Substitutions in a minibinder against a CMP/dCMP-type deaminase domain-containing protein

The target is a CMP/dCMP-type deaminase domain-containing protein, with this sequence: MKYKYALAFLDMAERFGQTSTAERLKVGALLVNHKGFPVAVGCNGTPAGWKHNYCEDPETGFTLPVVRHAERAALDKLRNSSEKAENCIMFISHAPCLNCAIEMVDAGLSEVWYKHPYFKEGVEYREGIDYLKSRGVIVTNPI

The starting binder is: DEDDDIDDEEFLKMLLQLLRLLMKNGRAKREFREFFREILKELGLDELEPEFDELLEEAEKKRN

Structure prediction before any mutation:
């Protein structure tokens, strides 16, 4: 039962990620509290109030440094609410990078689900996953 | 724990709360509604689509 709902939340995070203005990769994140209720959503993009919404350098095609990851966007939205990230579950369309993993540990997340492994030049990038596990966060990839 | 004690109405409330978050951020669009209906169908909860529609309609009235 909980597993099938977790899969549904993961698909919803991915669908929300399709609203990202990033062209290289569209990532979505959904934060759910320990009672199972969604409390925040995020996708990768420029910061709130930024002067533009494009995410890639028009000359190089590389992602601009100001672009926030979906995980951070979701956590940032919770910062302005009465909800706490402690013991929450994060659902992410793609495997988190190390920096986001550090932020999720520091926020007190208990569990992370991701759908797609992240590959860089054909090599799976697992630093974030490994860090989360080393810090006691339960990590699930249903695929 | 996977058979019959699924709290489907509680999951429906969780879906509705997600939709409210999306609406609050100006991102509730027609395609999200259809996507949520697809999720209900995949889970075998399509009997709850009328209840989902009623809850969604009530949530939209509160915004007006």
């Amino acid at each position: 039962m909980k597993y099938k709902y977790a899969l549904a939340f993961l698909d919803m995070a991915e669908r929300f990620g399709q609203t990202s203005t990033a062209e290289r990769l569209k990532v979505g994140a959904l934060l759910v509290n320990h009672k199972g209720f969604p409390v925040a959503v995020g996708c990768n993009g420029t910061p709130a109030g930024w002067k533009h919404n494009y995410c890639e350098d028009p000359e190089t095609g590389f992602t601009l440094p100001v672009v926030r990851h979906a995980e951070r966007a979701a956590l940032d939205k919770l910062r302005n609410s009465s909800e706490k990230a402690e013991n929450c579950i994060m659902f992410i369309s793609h495997a988190p990078c190390l920096n986001c993993a550090i932020e999720m540990v520091d926020a007190g997340l208990s569990e992370v689900w991701y759908k797609h492994p992240y590959f860089k030049e054909g090599v799976e990038y697992r630093e974030g996953i490994d860090y989360l596990k080393s810090r006691g966060v339960i990590v699930t990839n249903p695929i | 724990d996977e058979d019959d004690d699924i709290d489907d109405e509680e999951f429906l409330k969780m879906l509705l709360q997600l939709l409210r978050l999306l609406m609050k951020n100006g991102r509730a669009k027609r395609e999200f509604r259809e996507f949520f209906r697809e999720i209900l169908k995949e889970l075998g909860l399509d009997e709850l689509e009328p209840e989902f529609d009623e809850l969604l309609e009530e949530a939209e009235k509160k915004r007006n």

All structures and binding outcomes described here come from computation, not from experiment.

Trial 1 puts F35→N/I39→H into the binder's second helix, and the variant is predicted to bind more weakly than the start. Originally both residues rest on target M12, and F35 also meets target D11 and R15. The variant cannot be placed reliably on the target. Losing hydrophobic cover for M12 is a plausible cause, though the substitutions cannot be judged separately. Neither is kept.

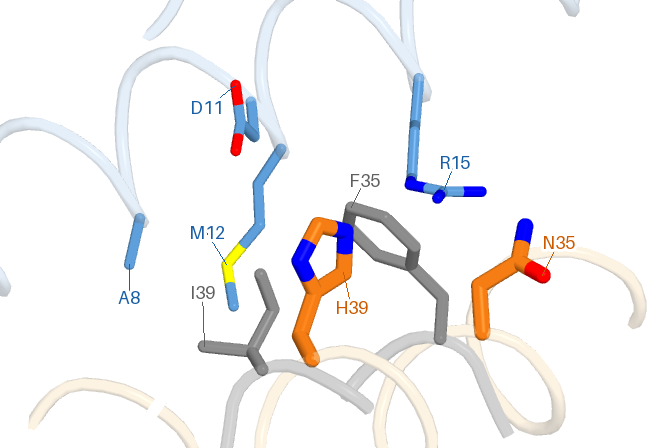
F35→N/I39→H near target A8, D11, M12 and R15, with old side chains gray, new ones orange and target residues blue. Throughout, dashed lines are the polar contacts of just the one model drawn; the text counts only contacts that most of the models share.

Trial 2, K13→Q in the first helix, leaves predicted binding about the same. Lysine and glutamine both only graze target F37, so the charge here seems to matter little. The starting design stands.

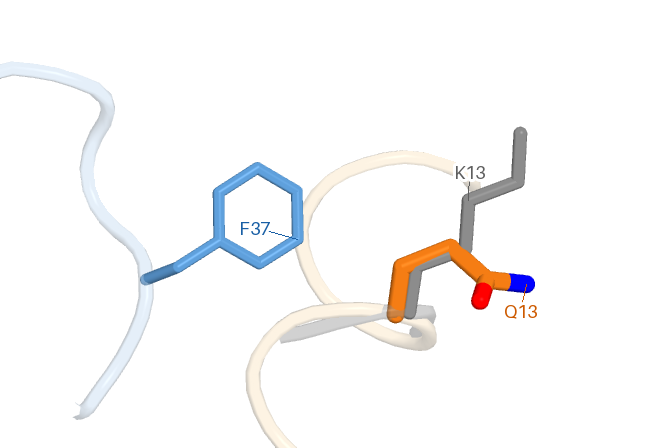
K13→Q beside target F37.

Trial 3 makes M14→A in the first helix and outperforms the start in silico. Methionine lies against target F9, G36 and F37, while alanine sits against target F37 and P38. Binder F11 also gains contact with target A8, and the backbone of binder D8 hydrogen-bonds to target Y5. The smaller side chain may let the helix settle closer. This becomes the best design so far.

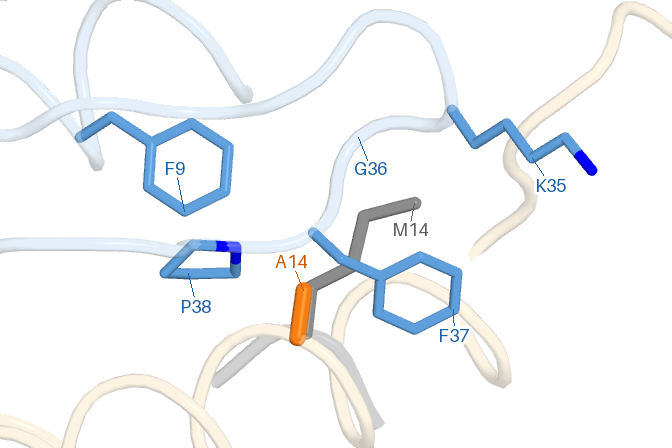
M14→A with target F9, G36, F37 and P38.

Trial 4 combines L15→I/N25→H/R27→Q, in the first helix and the loop after it, with little change in predicted binding. Each position keeps its target partner: M12 for 15, K77 for 25 and F16 for 27, although histidine simply touches K77 where asparagine makes a hydrogen bond. That continuity may explain the tie, and the set is dropped.

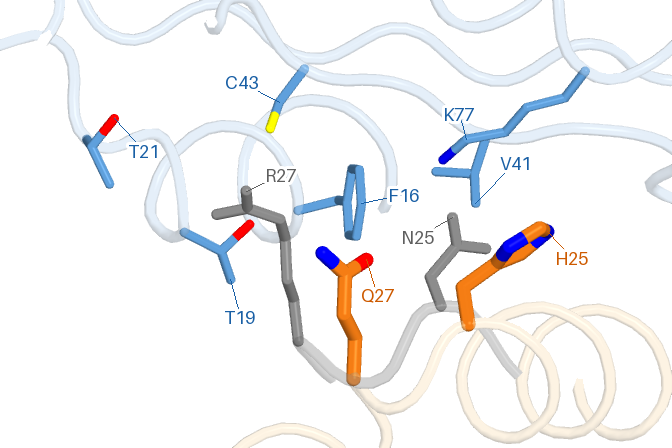
N25→H and R27→Q near target F16, T19 and K77.

With A14→W in the first helix, trial 5 underperforms the best design so far in silico. Alanine fits against target F37 and P38, whereas the tryptophan variant yields no dependable complex. The large ring probably lacks room beside this target loop, and A14 stays.

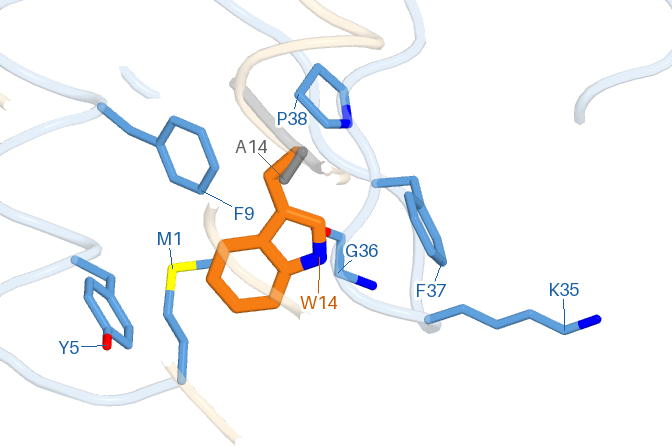
A14→W with target F9, G36, F37 and P38.

Trial 6 tests F35→E in the second helix and comes out about level in silico. Phenylalanine spans target D11, M12 and R15. Glutamate keeps only R15 but forms a salt bridge with it, while binder Q17 picks up target F37. The charge pair may repay the lost packing, so an aromatic ring does not appear essential here. F35 is retained.

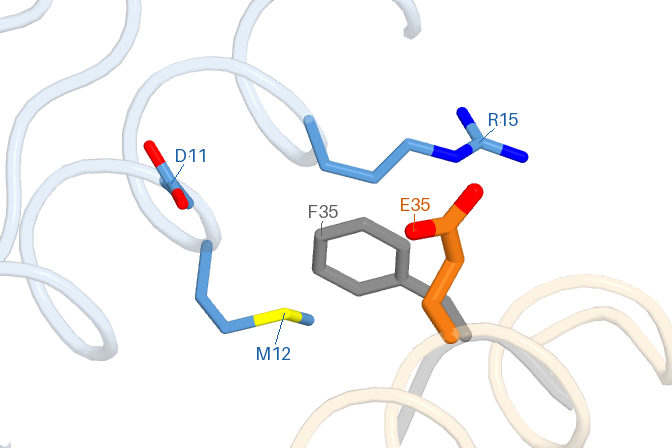
F35→E facing target D11, M12 and R15.

In trial 7, E31→N/F32→V in the second helix gives a binder predicted to bind more weakly. Beforehand, E31 only brushes target R15, while F32 lies across target R15, F16 and T19. Afterward there is no trustworthy bound arrangement to inspect. Loss of the broad ring is the likelier cause, but it is not tested alone. Both substitutions are discarded.

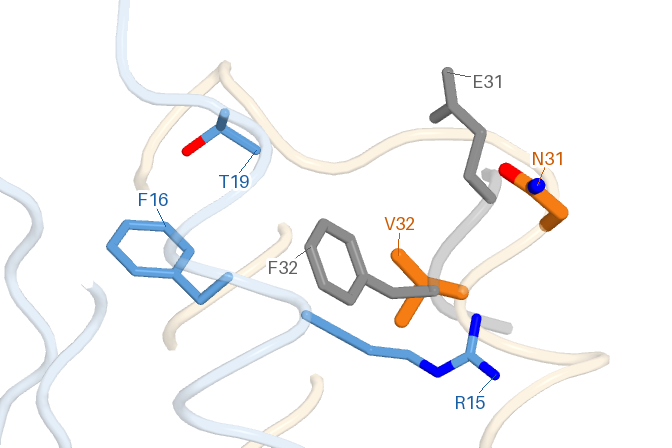
E31→N/F32→V near target R15, F16 and T19.

Trial 8, L43→V in the second helix, makes no appreciable difference to predicted binding. Valine keeps leucine's contacts with target K4 and Y5 and adds a backbone hydrogen bond to K4. Either aliphatic side chain seems adequate, and L43 remains.

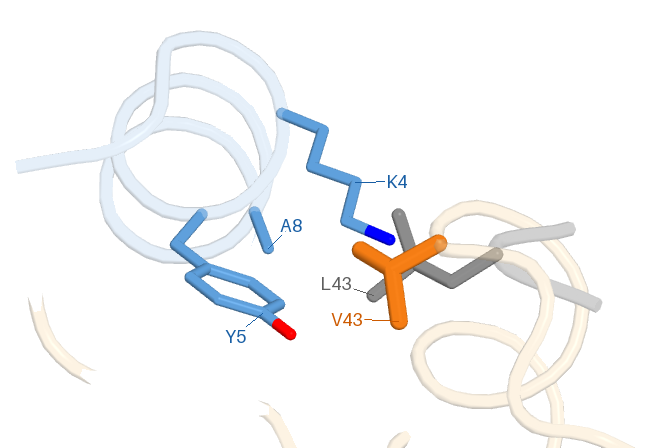
L43→V beside target K4, Y5 and A8.

Trial 9 pairs I6→M/E31→D, in the N-terminal loop and second helix, and the result is predicted to bind more tightly. Isoleucine reaches only target Y5, whereas the longer, flexible methionine also reaches target G36 and F37. Aspartate turns a glancing contact with target R15 into a salt bridge. Elsewhere, binder Q17 gains target F37 and binder L43 loses target Y5. Either substitution could supply the benefit, and both are carried forward.

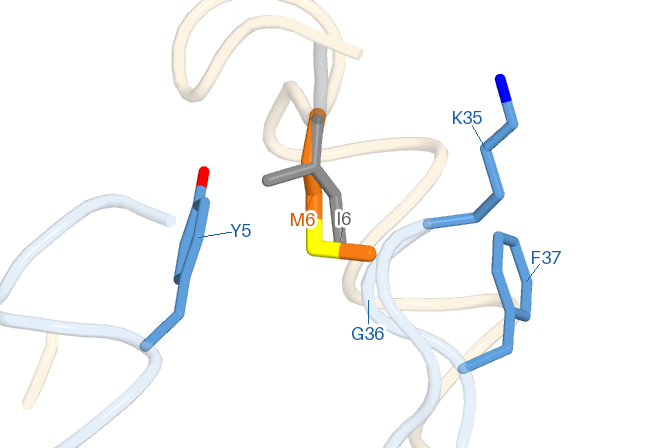
I6→M with target Y5, K35, G36 and F37.

Trial 10 applies E2→S/D8→P/R27→K and roughly matches the best design so far in silico. Position 2, in the N-terminal loop, has no lasting contact either way. In the first helix, proline gives up D8's salt bridge to target K4 and its hydrogen bonds to target Y5. Between the helices, lysine keeps target F16 and T19, loses target C43 and adds a hydrogen bond to T19. Binder D31 also loses its salt bridge, while binder L43 regains target Y5. The contacts do not explain why the losses cost so little. The set is not adopted.

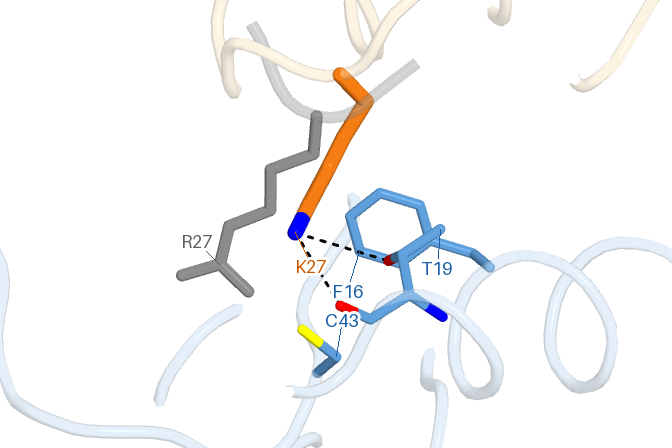
R27→K near target F16, T19 and C43.

Trial 11 introduces D3→A in the N-terminal loop, and predicted binding tightens. Aspartate has no stable partner, but alanine nestles against target M1 and K35 and forms a backbone-to-backbone hydrogen bond with target H34. Its neighbors join in, with binder E2 meeting target K35 and binder D4 hydrogen-bonding to the backbone of target M1. Removing a charge from this acidic stretch may help it lie against the target. A3 is kept.

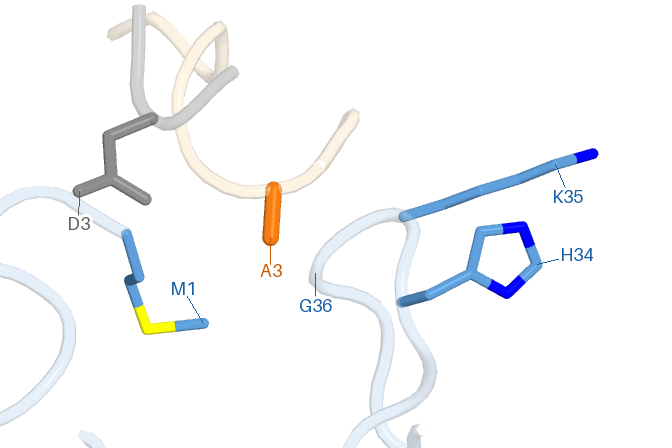
D3→A near target M1, H34 and K35, with the old binder laid onto the new pose.

Trial 12 places A14→Y in the first helix, and this variant is predicted to bind far more weakly. Tyrosine extends alanine's contact with target F37 to G36 and P38, and binder M6 gains target M1 and F9. However, binder A3 loses target M1 and H34, and binder E2 loses target K35. Bulk at 14 appears to dislodge the N-terminal loop, so added local contact can come at a price elsewhere. A14 stays.

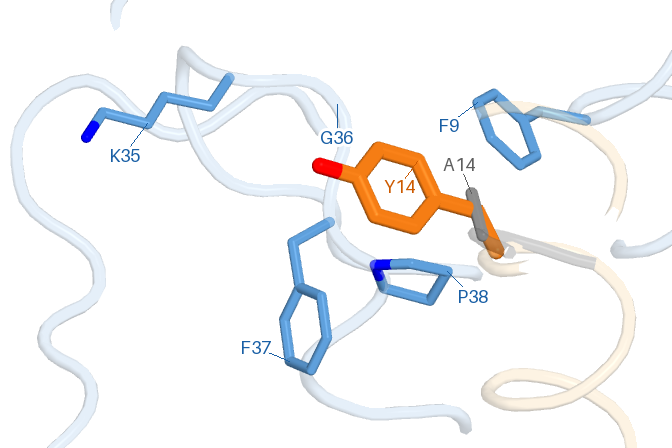
A14→Y with target F9, G36, F37 and P38.

Trial 13, A3→Q/F36→L in the N-terminal loop and second helix, underperforms in silico. Glutamine only skims target M1 and lacks alanine's contact with target K35 and backbone bond to target H34. Binder E2 loses K35 as well. Leucine touches target M12 just as phenylalanine does. The visible damage is in the loop, but a cost at 36 cannot be excluded. Neither is kept.

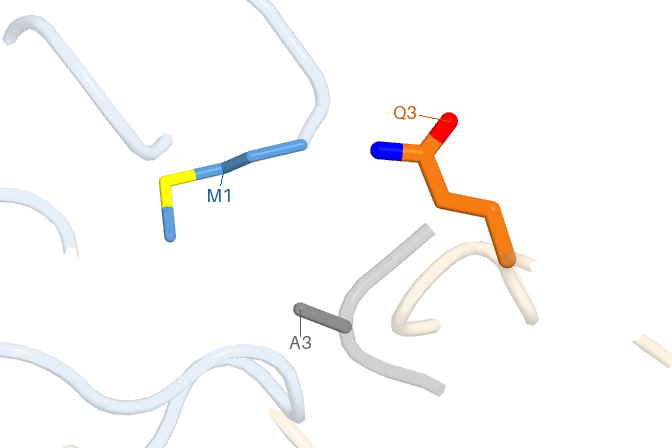
A3→Q beside target M1, with the old binder laid onto the new pose.

Trial 14 makes D1→N/E42→R, at the N-terminus and in the second helix, and outperforms the best design so far in silico. Glutamate holds a negative charge close to target D11, and arginine replaces that likely repulsion with a salt bridge. Asparagine sits more fully against target H34 than aspartate does, and the backbone of binder M6 gains a hydrogen bond to target K2. The charge reversal is an appealing explanation, though it is not isolated. Both substitutions go forward.

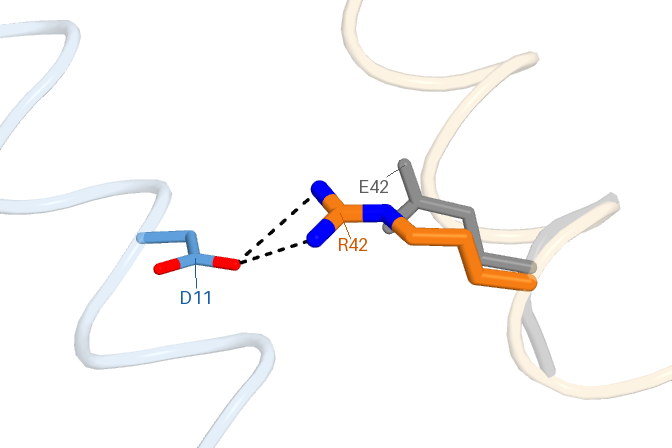
E42→R facing target D11.

In trial 15, F36→W in the second helix weakens predicted binding. Both rings touch target M12, so the contacts offer no explanation. Tryptophan may simply fit its surroundings less well. F36 is retained.

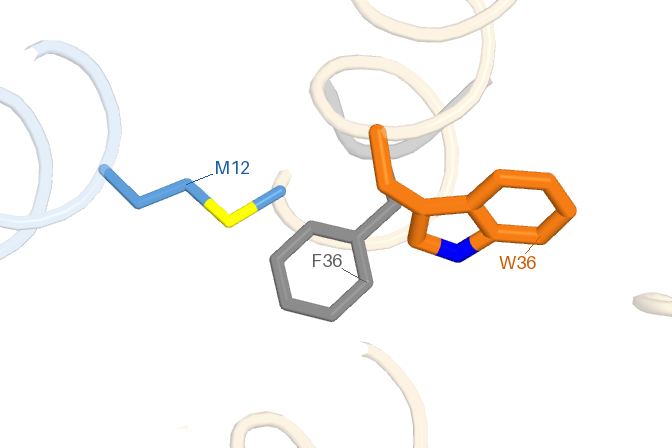
F36→W beside target M12.

Trial 16 brings L18→F into the first helix, and the design is predicted to bind more tightly. Phenylalanine keeps target M12 and L30 but lets go of target P38. Binder M6 gains target F9 and binder F11 gains target M12, while binder A3 loses target M1. Binder Q17 trades target F37 and a hydrogen bond to the backbone of target P38 for packing against P38. The larger ring plausibly fills this hydrophobic patch better, and F18 joins the best design so far.

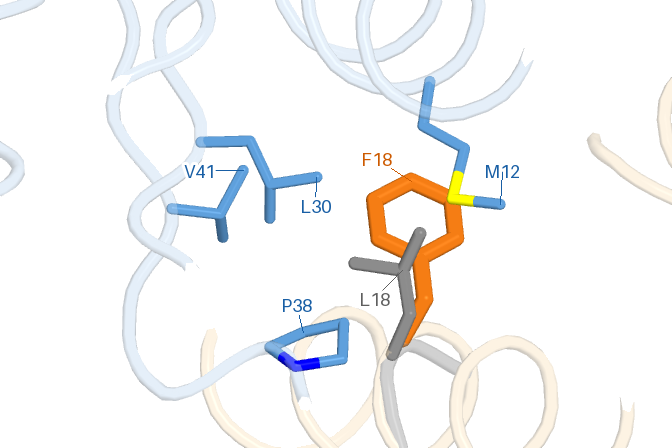
L18→F among target M12, L30, P38 and V41.

Trial 17 tries F36→N in the second helix, and predicted binding is essentially unchanged. In this background neither residue holds a contact with the target, which may be why a small polar group is tolerated. Binder N25 gains target V41 without evident benefit. F36 stays.

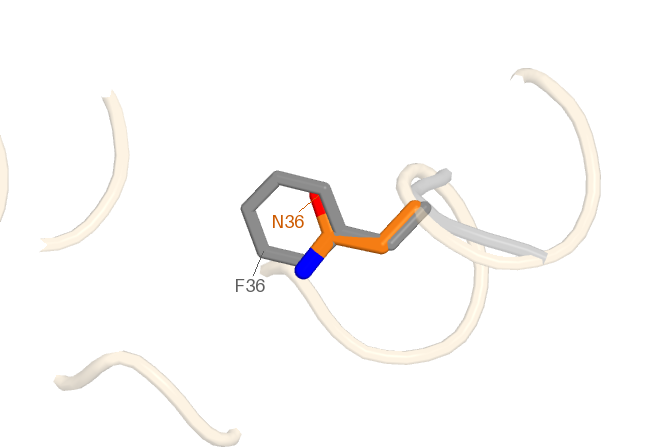
F36→N, with no target residue close enough to be drawn.

Trial 18 makes L15→S/F18→D in the first helix and underperforms by a wide margin in silico. Both original residues cover target M12, and F18 also meets target L30. The variant has no credible placement on the target. The pair probably strips hydrophobic packing from the center of the interface and would bury a charge there, though the share of each is unknown. Both are rejected.

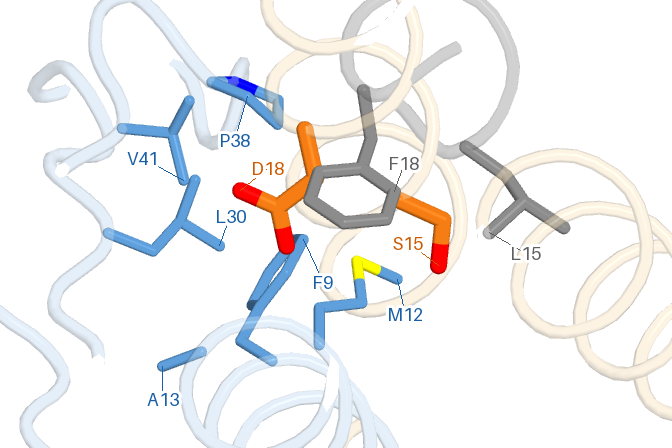
L15→S/F18→D near target F9, M12, L30 and V41, with the variant laid onto the earlier design's pose.

Trial 19 changes loop residues with E2→N/A3→M/R27→K, and the variant is predicted to bind more tightly. Methionine rests on target M1, but positions 2 and 3 lose their backbone bonds to target H34, and asparagine gives up target K35. Lysine stays against target F16 and T19 without arginine's hydrogen bond to T19, while binder F18 gains target F16. New hydrophobic contact may outweigh the lost hydrogen bonds, but no single substitution can take the credit. All are kept.

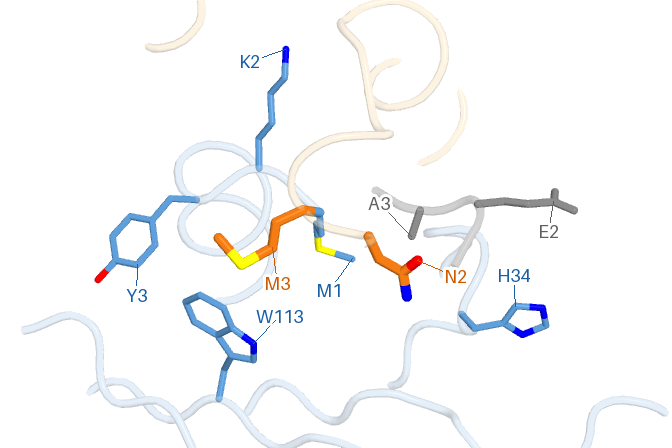
E2→N/A3→M near target M1, K2 and H34, with the old binder laid onto the new pose.

The design from trial 19 is the best overall: NNMDDMDDEEFLKALLQFLRLLMKNGKAKRDFREFFREILKRLGLDELEPEFDELLEEAEKKRN

It carries D1→N/E2→N/D3→M/I6→M/M14→A/L18→F/R27→K/E31→D/E42→R. It is predicted to bind far more tightly than the start, and its interface is modelled with confidence.

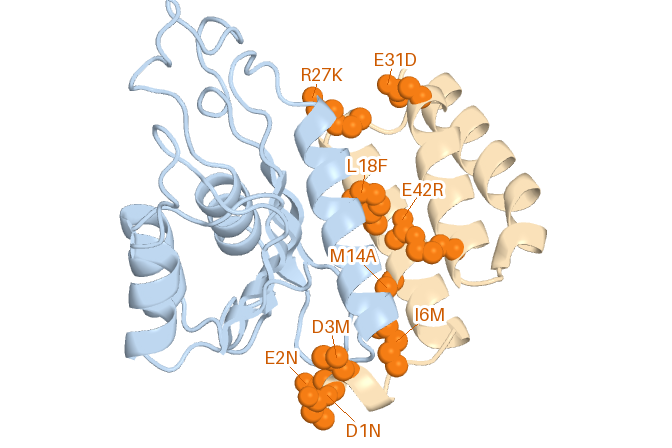
The final complex, with the target pale blue, the binder pale orange and side chains that differ from the start as orange spheres.

The predictions favor a hydrophobic first helix laid over target Y5, F9, M12, F16 and the stretch from P38 to V41. Binder F11, L15, F18, L21 and L22 form that face, with phenylalanine preferred to leucine at 18, although F11, L21 and L22 are never varied. Position 14, beside the target loop containing F37 and P38, does best with a small side chain. The preferences at 14 and 18 are the best supported, because single substitutions establish them.

Along the second helix, the favored designs complement the target's charges, with D31 facing target R15 and R42 facing target D11, and they keep F32 against target R15 and T19. In the N-terminal loop they use flexible hydrophobic residues, with M3 on target M1 and M6 on target Y5, F9 and G36. These choices rest on combined substitutions and are less certain individually. There is room for glutamine at binder position 13, glutamate at 35, valine at 43 and, with F18 present, asparagine at 36. The predictions argue against large aromatics at 14, tryptophan at 36, and the paired loss of hydrophobic side chains at 15 and 18 or at 35 and 39. More tentatively, they discourage shrinking F32 or leaving an acidic residue opposite target D11.